The target is a protein from Chloroflexota bacteria that contains a gamma-butyrobetaine hydroxylase-like N-terminal domain.

Target sequence: MTAPRPKEITLDRTRRMLVVGWQDGHLSEYGWRGLRASCPCAECAGGDENMGRPPDPREFFKTDSPGPRNTLNEVGLVGNYALTLTWGDGHHAGIFNWAFLRGLCPCPQCFPSQSSV

The binder is a nanobody, numbered sequentially rather than by an antibody scheme.

Starting sequence: EVQLVESGGGLVQPGGSLRLSCAASGVTLPIYKMGWFRQAPGKGREFVATHTSSGGISRTNYADSVKGRFTISRDNAGNSVYLQMNSLRAEDTAVYYCLFRLLYSPDFPLFIAYWGQGTQVTVSS

Predicted structure:
Amino acid sequence: MTAPRPKEITLDRTRRMLVVGWQDGHLSEYGWRGLRASCPCAECAGGDENMGRPPDPREFFKTDSPGPRNTLNEVGLVGNYALTLTWGDGHHAGIFNWAFLRGLCPCPQCFPSQSSV
Amino acid sequence: EVQLVESGGGLVQPGGSLRLSCAASGVTLPIYKMGWFRQAPGKGREFVATHTSSGGISRTNYADSVKGRFTISRDNAGNSVYLQMNSLRAEDTAVYYCLFRLLYSPDFPLFIAYWGQGTQVTVSS
């Protein structure tokens, strides 16, 4: 299995979504609140010991909470392997590599057990 | 950092004209495609027009519903896109959004796309 690779990334402010079109033809739509809740940096994970935890798509089924913390202002790229996201509260420490980002995809094909809390 | 701002919307009578503008700031990458989409009340976002530049060659494309009435153009500096809308009809009432598609990496072909915040167009007798 080859590592996932994006071909287009769209910042959609109207829907509050980040949309990733992958090279394999798959389309992932990520709500901004869910992305912020999934930020992999040490601060958001609750300490260095929690970094590297696997992606959990369940964050994308929780109620949106608009505000600066969950407002995605900017998308940057780290080489050819990851995204950085800059939020309305200034947070920008998370590095979302492609495998992690693909693992977050909440669509029924990628996450067939769509359990809610 | 990249921001797109639409302007030029307003209220106009059927048969009238409007010219929409979309200005980009914070763009540091080549702009590959610029376009206009619209969203009428209670409906999904629909394609209106695009302007694509590749290898020094420009192409335009239009939705069937606007062909012959709307014209997309861009300024010489390339940071703004325009939509000239003539012979306006009530059915053209919508929020109009611009879209810019930037080329991040030609070697790893990857694009980054941005939507504007929208400008309201209302066609009413």
């Amino acid at each position: 299995m080859t590592a996932p690779r994006p071909k287009e990334i769209t910042l959609d402010r109207t829907r509050r979504m980040l949309v990733v079109g992958w090279q394999d033809g798959h389309l992932s739509e990520y709500g901004w609140r869910g992305l912020r809740a999934s930020c992999p940096c040490a601060e958001c994970a609750g300490g260095d010991e929690n970094m590297g935890r696997p992606p959990d798509p369940r964050e994308f089924f929780k109620t949106d909470s608009p505000g600066p913390r969950n407002t995605l202002n900017e998308v940057g790229l780290v080489g050819n392997y990851a995204l950085t996201l800059t939020w309305g509260d200034g947070h920008h420490a998370g590095i979302f590599n492609w495998a992690f980002l693909r693992g977050l995809c909440p669509c029924p094909q990628c996450f067939p057990s769509q359990s809610s809390v | 950092e990249v921001q797109l701002v639409e302007s030029g919307g307003g209220l106009v009578q059927p048969g009238g004209s409007l010219r929409l503008s979309c200005a980009a700031s914070g763009v540091t990458l080549p702009i590959y495609k610029m376009g206009w989409f619209r969203q009428a009340p209670g409906k999904g976002r629909e394609f209106v027009a695009t302007h694509t530049s590749s290898g020094g060659i420009s192409r335009t494309n239009y939705a069937d519903s606007v062909k012959g009435r709307f014209t997309i153009s861009r300024d010489n500096a390339g940071n703004s896109v325009y939509l000239q809308m003539n012979s306006l009809r009530a059915e053209d009432t919508a929020v109009y959004y611009c879209l810019f598609r930037l080329l991040y990496s030609p070697d790893f072909p990857l694009f980054i796309a941005y939507w504007g915040q929208g400008t309201q167009v209302t066609v009413s007798s």

The site centers on the target's strand from K7 to D12 and the nearby stretch from N73 to L77, bordered by loop residues such as R5, P6, G79 and N80. The binder's CDR3 loop lies along the first strand and pairs with it, backbone to backbone. All structures and changes in binding described here are computed, not measured. Each trial is compared with the working design, the best one up to that point.

Q: Binder residue S105, in CDR3, has no lasting contact with the target. Does swapping S to R at position 105 enhance predicted binding?

A: No, it is essentially unaltered, and the swap is dropped. R105 reaches target L77 and hydrogen-bonds to N80, while binder L110 loses touch with target E8. The new contacts bring no evident net gain.

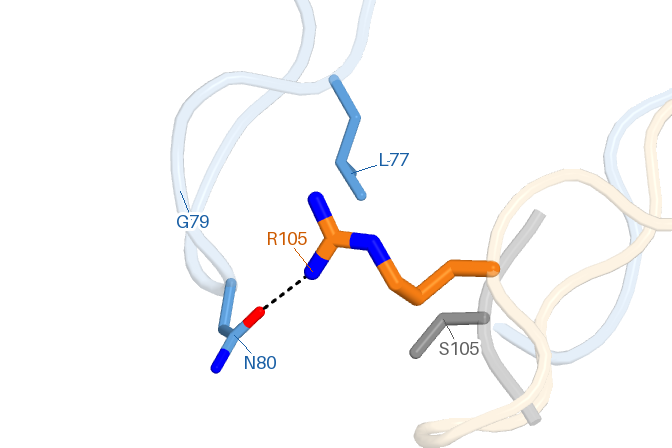
S to R at position 105 beside target L77, G79 and N80, with the old side chain gray, the new one orange and target residues blue. These views use one predicted model apiece and draw its polar contacts as dashes; the text goes by what most predictions agree on, which may be fewer bonds.

Q: Binder A113 rests against target T10 and pairs with the backbone of I9 and L11. Is binding worse or better with A to R at position 113?

A: Neither; it is predicted to be about unchanged, so alanine stays. Arginine keeps the pairing and adds a salt bridge to target E8 and a hydrogen bond to T10. These may barely repay the cost of immobilizing a long side chain and displacing its water.

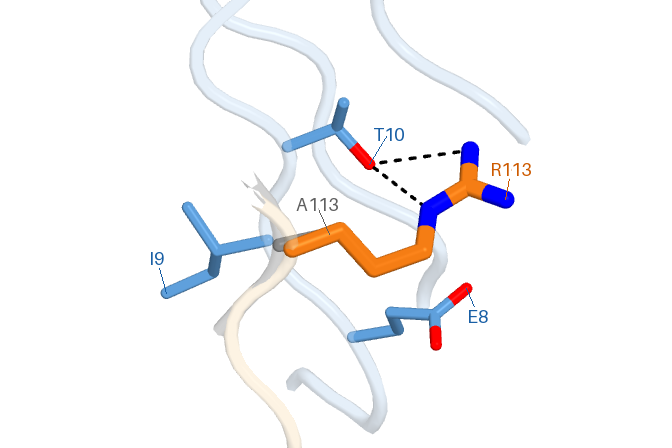
A to R at position 113, with target E8, I9 and T10.

Q: Binder F111 pairs with the backbone of target K7 and I9 and leans on E8. True or false: F to M at position 111 would boost affinity.

A: True, predicted affinity goes up, and M111 enters the working design. Methionine makes the same contacts, so they do not explain the gain. Perhaps a flexible chain fits beside the strand more easily than a rigid ring.

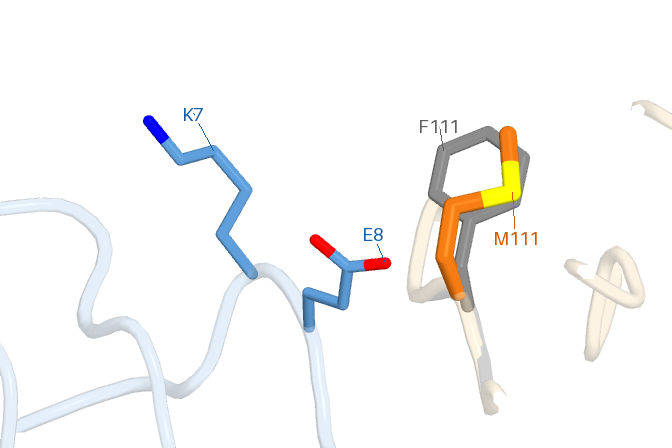
F to M at position 111, with target K7 and E8.

Q: Binder F108 lies against target R5 and N80. After swapping F to S at position 108, how well does the binder bind?

A: Probably far less well than before, so phenylalanine is kept. The variant has no reliably predicted placement on the target. Small, polar serine presumably cannot replace the broad surface that the ring offers these loop residues.

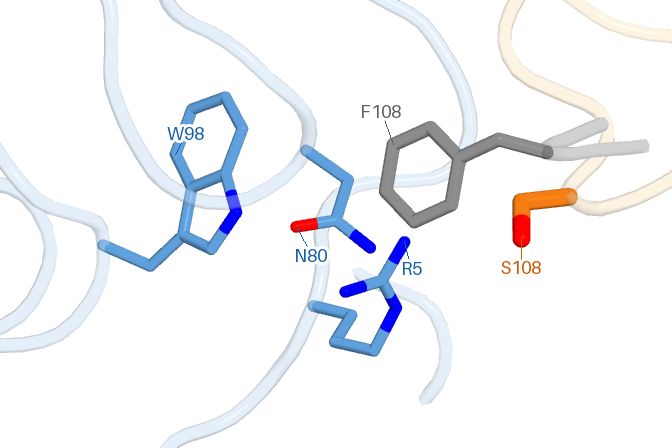
F to S at position 108, with target R5, N80 and W98.

Q: Binder L110 nestles among target P6, K7, E8, I9 and L77. Does L to D at position 110 represent an improvement?

A: No, it is a large predicted regression and is discarded. No trustworthy complex emerges. Aspartate would bring a negative charge into a largely greasy spot near target E8, which is likely to be costly.

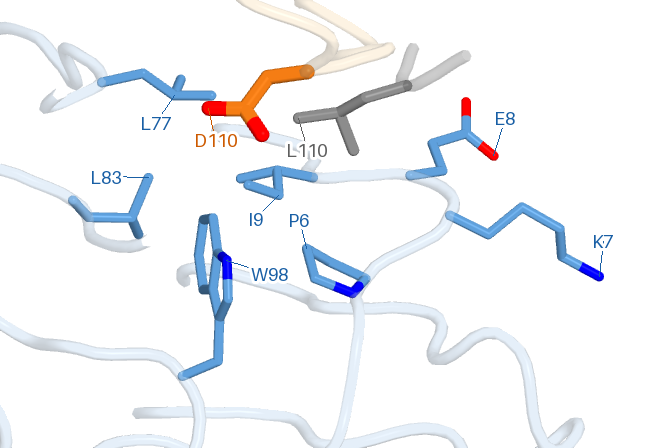
L to D at position 110, overlaid on the working design's pose, with target P6, K7, E8, I9 and L77.

Q: In the working design, binder Y114 touches target L11 and E74 and hydrogen-bonds to the latter. Is binding enhanced by Y to R at position 114?

A: No, predicted binding is greatly diminished, and tyrosine remains. The binding mode becomes uncertain. Although arginine could in principle pair with E74, the ring's fit against L11 may matter more.

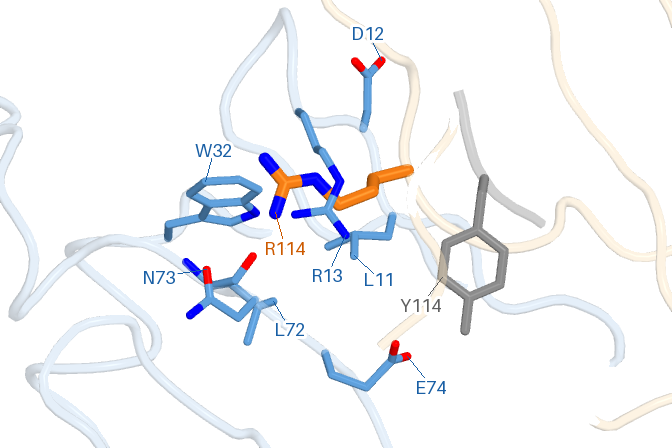
Y to R at position 114, overlaid on the working design's pose, with target L11, R13 and E74.

Q: Binder I112 only grazes target I9, V75 and L77. Is binding worse or better with I to V at position 112?

A: Much worse, by prediction, so the swap is rejected. Removing a single carbon leaves the complex without a dependable model. Such light contacts hardly account for this; isoleucine may help hold CDR3 in shape.

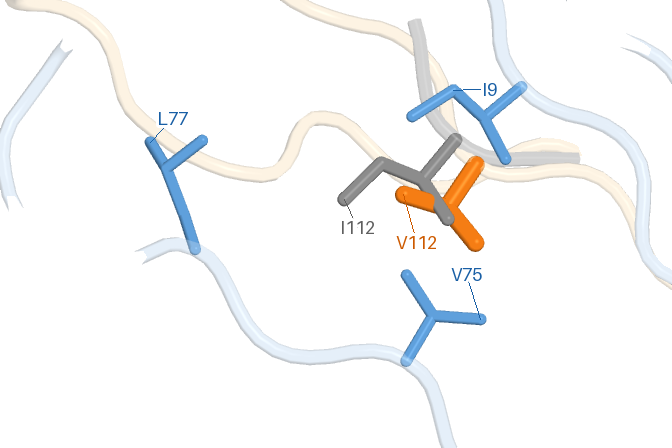
I to V at position 112, with target I9, V75 and L77.

Q: Binder L110 still sits among target P6, K7, E8, I9 and L77. True or false: L to I at position 110 would raise affinity.

A: False; predicted affinity goes down, and leucine stays. Isoleucine retains target P6, I9 and L77 and reaches W98, but loses K7 and E8. Binder Y114 also lets go of target E74. Shape apparently counts here as well as hydrophobicity, since isoleucine branches closer to the backbone.

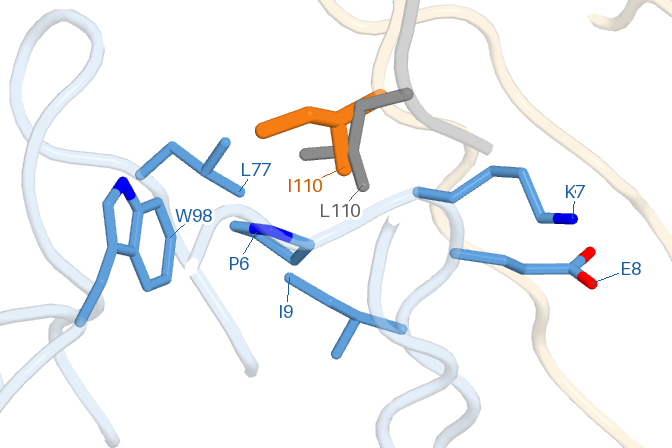
L to I at position 110, with target P6, K7, E8, I9, L77 and W98.

Q: Binder Y104 touches target L77 and hydrogen-bonds to the G79 backbone, while M111 pairs with K7 and I9 and touches E8. After Y to R at position 104 together with M to F at position 111, how well does the binder bind?

A: Probably far less well, and neither swap is kept. R104 still meets L77 but loses the G79 bond, F111 makes methionine's contacts, and binder R45 gains a hydrogen bond to target T14. Undoing the earlier gain at 111 plausibly contributes, as may losing the ring at 104, but their shares are unclear.

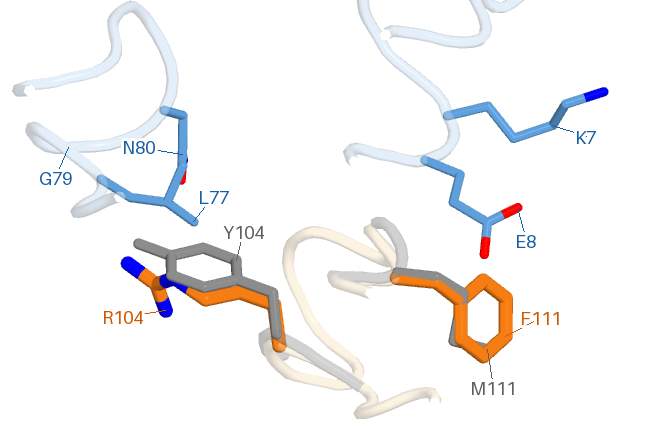
Y to R at position 104 and M to F at position 111, with target K7, E8, L77, G79 and N80.

Q: Binder R101 lies against target E8 and forms a salt bridge with it. Is R to A at position 101 an improvement?

A: No, the prediction is a severe regression, so arginine is retained. The binder cannot be placed with confidence. Alanine has neither the reach nor the charge to engage E8, suggesting that this pair anchors the loop.

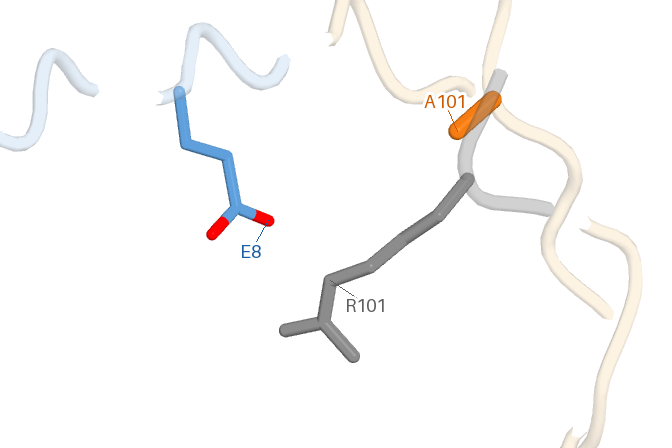
R to A at position 101, with target E8.

Q: Binder Y104 contacts target L77 and the backbone of G79. Does Y to V at position 104 enhance binding?

A: No, it is expected to be sharply diminished, and the swap is set aside. No convincing bound arrangement is found. Valine is hydrophobic, but probably too short to cover the surface a ring can reach.

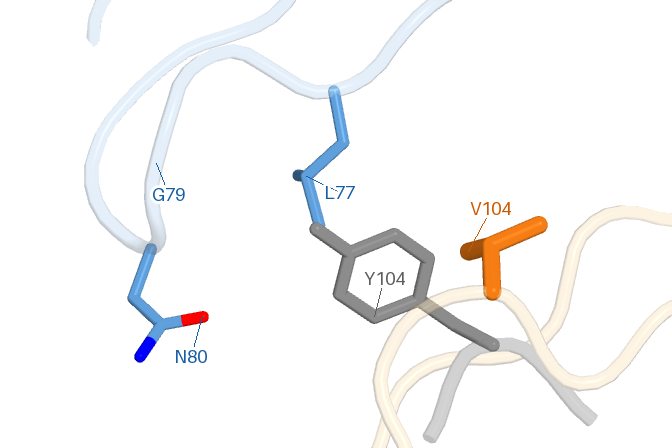
Y to V at position 104, with target L77, G79 and N80.

Q: With binder Y104 still touching target L77 and bonded to G79, is binding worse or better with Y to W at position 104?

A: Better, according to the prediction, and W104 joins M111 in the working design. Tryptophan gives up the G79 bond but spreads across target I9, V75, G76, L77 and L83. Binder F108 gains contact with target P6 and a backbone hydrogen bond with R5, while binder L110 trades target I9 for W98. Hydrogen bonds from binder V2 and Y114 to target E74 disappear. Covering the hydrophobic patch with a larger ring seems to outweigh these losses.

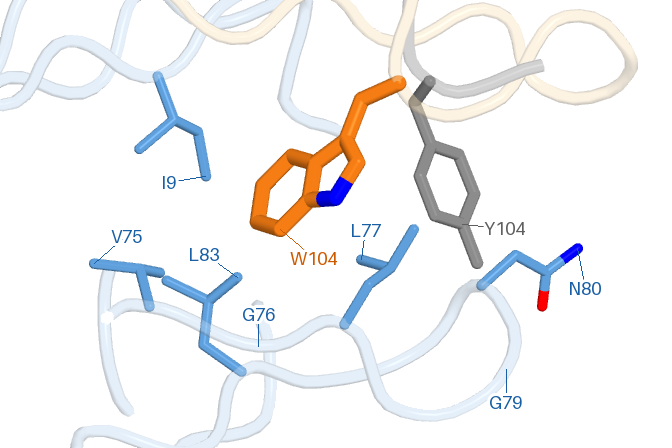
Y to W at position 104, with target I9, V75, G76, L77 and L83.

Q: Binder R101 forms its salt bridge with target E8, and F108 touches R5, P6 and N80, with a backbone hydrogen bond to R5. True or false: R to N at position 101 plus F to Y at position 108 would boost affinity.

A: False; predicted affinity falls steeply, and both swaps are dropped. The model offers no credible complex. Losing the charge at 101 could be enough, as the alanine trial suggests, so tyrosine at 108 cannot be judged separately.

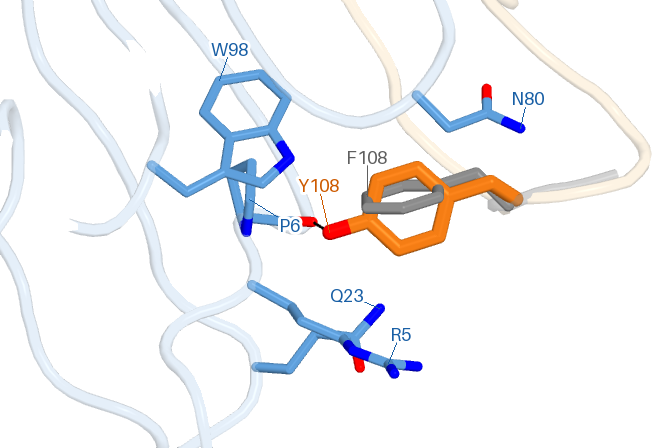
F to Y at position 108, with target R5, P6 and N80.

Q: Binder S105 now brushes target L77, and I112 brushes I9. After S to T at position 105 and I to S at position 112, how well does the binder bind?

A: Probably much less well, and neither swap carries forward. Where the binder would sit is unclear. Since even valine is poorly tolerated at 112, serine there is the likelier cause, though threonine is not tested alone.

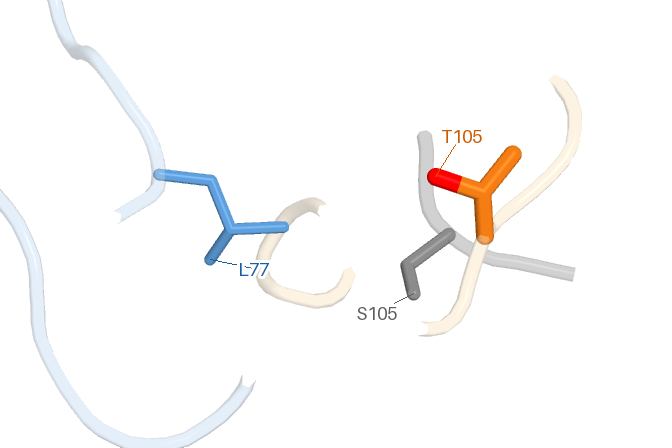
S to T at position 105, overlaid on the working design's pose, with target L77.

Q: Binder A113 still touches target T10 and pairs with I9 and L11. Does A to S at position 113 improve binding?

A: No, it is a predicted regression, so alanine stays. Serine keeps those contacts and hydrogen-bonds to target E8, and binder F108 picks up target W98. The contacts do not explain the loss, but as with arginine here, an extra polar bond brings no benefit.

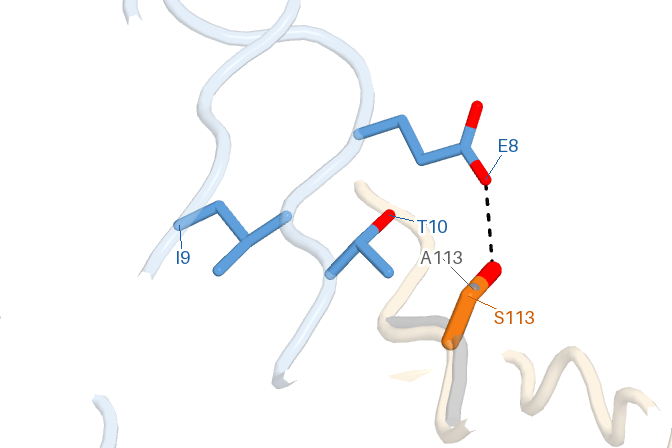
A to S at position 113, with target E8, I9 and T10.

Q: Binder I57, in CDR2, has no persistent target contact, and S105 lightly touches target L77. Is binding enhanced by I to G at position 57 combined with S to R at position 105?

A: Yes, predicted binding is enhanced, and both swaps enter the working design. R105 lies against L77 and hydrogen-bonds to N80 and the G79 backbone. G57 makes no steady contact, and binder L110 loses target W98. Arginine alone was neutral before M111 and W104 arrived, so the gain could reflect its new surroundings, an indirect effect of glycine, or both.

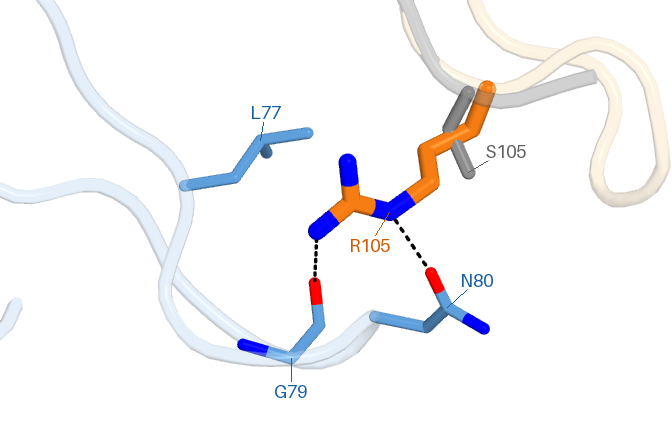
S to R at position 105, with target L77, G79 and N80.

Q: Binder F108 touches target R5, P6 and N80 and has a backbone hydrogen bond with R5. Is binding worse or better with F to L at position 108?

A: Worse, as modelled, so phenylalanine remains. Leucine holds on to N80 alone. Together with the serine result, this suggests that spanning these loops takes a broad, flat side chain.

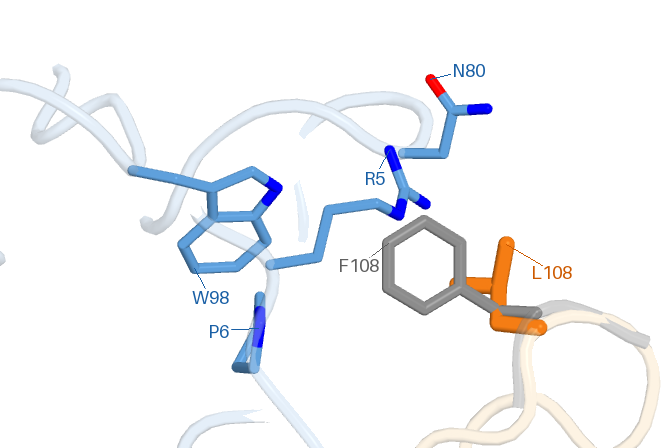
F to L at position 108, with target R5, P6 and N80.

Q: Binder R105 rests on target L77 and hydrogen-bonds to G79 and N80. True or false: R to P at position 105 would increase affinity.

A: False; predicted affinity drops heavily, and arginine is kept. No well-defined complex is obtained. Proline cannot donate those hydrogen bonds, but serine managed without them, so distortion of the CDR3 backbone is a likely additional cause.

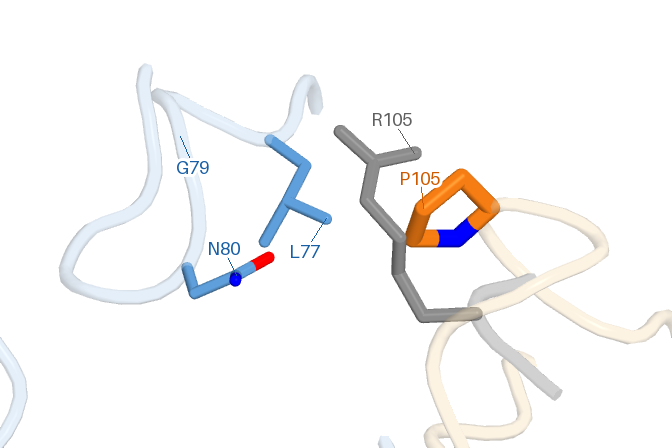
R to P at position 105, with target L77, G79 and N80.

The best design overall carries I to G at position 57, Y to W at 104, S to R at 105 and F to M at 111. It is predicted to bind far better than the starting design, with a confidently modelled interface.

Final sequence: EVQLVESGGGLVQPGGSLRLSCAASGVTLPIYKMGWFRQAPGKGREFVATHTSSGGGSRTNYADSVKGRFTISRDNAGNSVYLQMNSLRAEDTAVYYCLFRLLWRPDFPLMIAYWGQGTQVTVSS

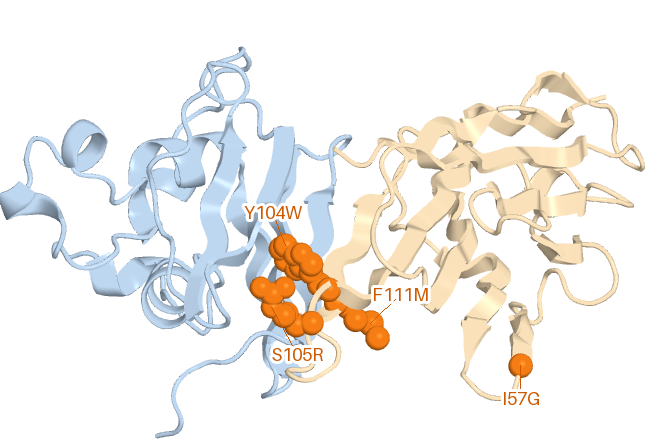
The whole final complex, with the target pale blue, the binder pale orange and side chains that differ from the start as orange spheres.

For this target, the predictions favor a CDR3 that pairs with the strand at K7, I9 and L11 through binder positions 111 and 113. Methionine is preferred to phenylalanine at 111, and alanine suffices at 113. Around that pairing, they favor tryptophan at 104 over the target's hydrophobic patch, phenylalanine at 108 against R5 and P6, leucine at 110 between P6 and L77, isoleucine at 112, and tyrosine at 114 against L11. Arginine at 101 supplies the charge for target E8. Arginine at 105 suits G79 and N80, although its predicted benefit appears only in the later design, alongside glycine at 57.

The predictions argue against smaller side chains at 104, 108 or 112, aspartate or isoleucine at 110, arginine at 114, proline at 105, and removing the charge at 101. Added polar contacts alone are a poor guide to a better design.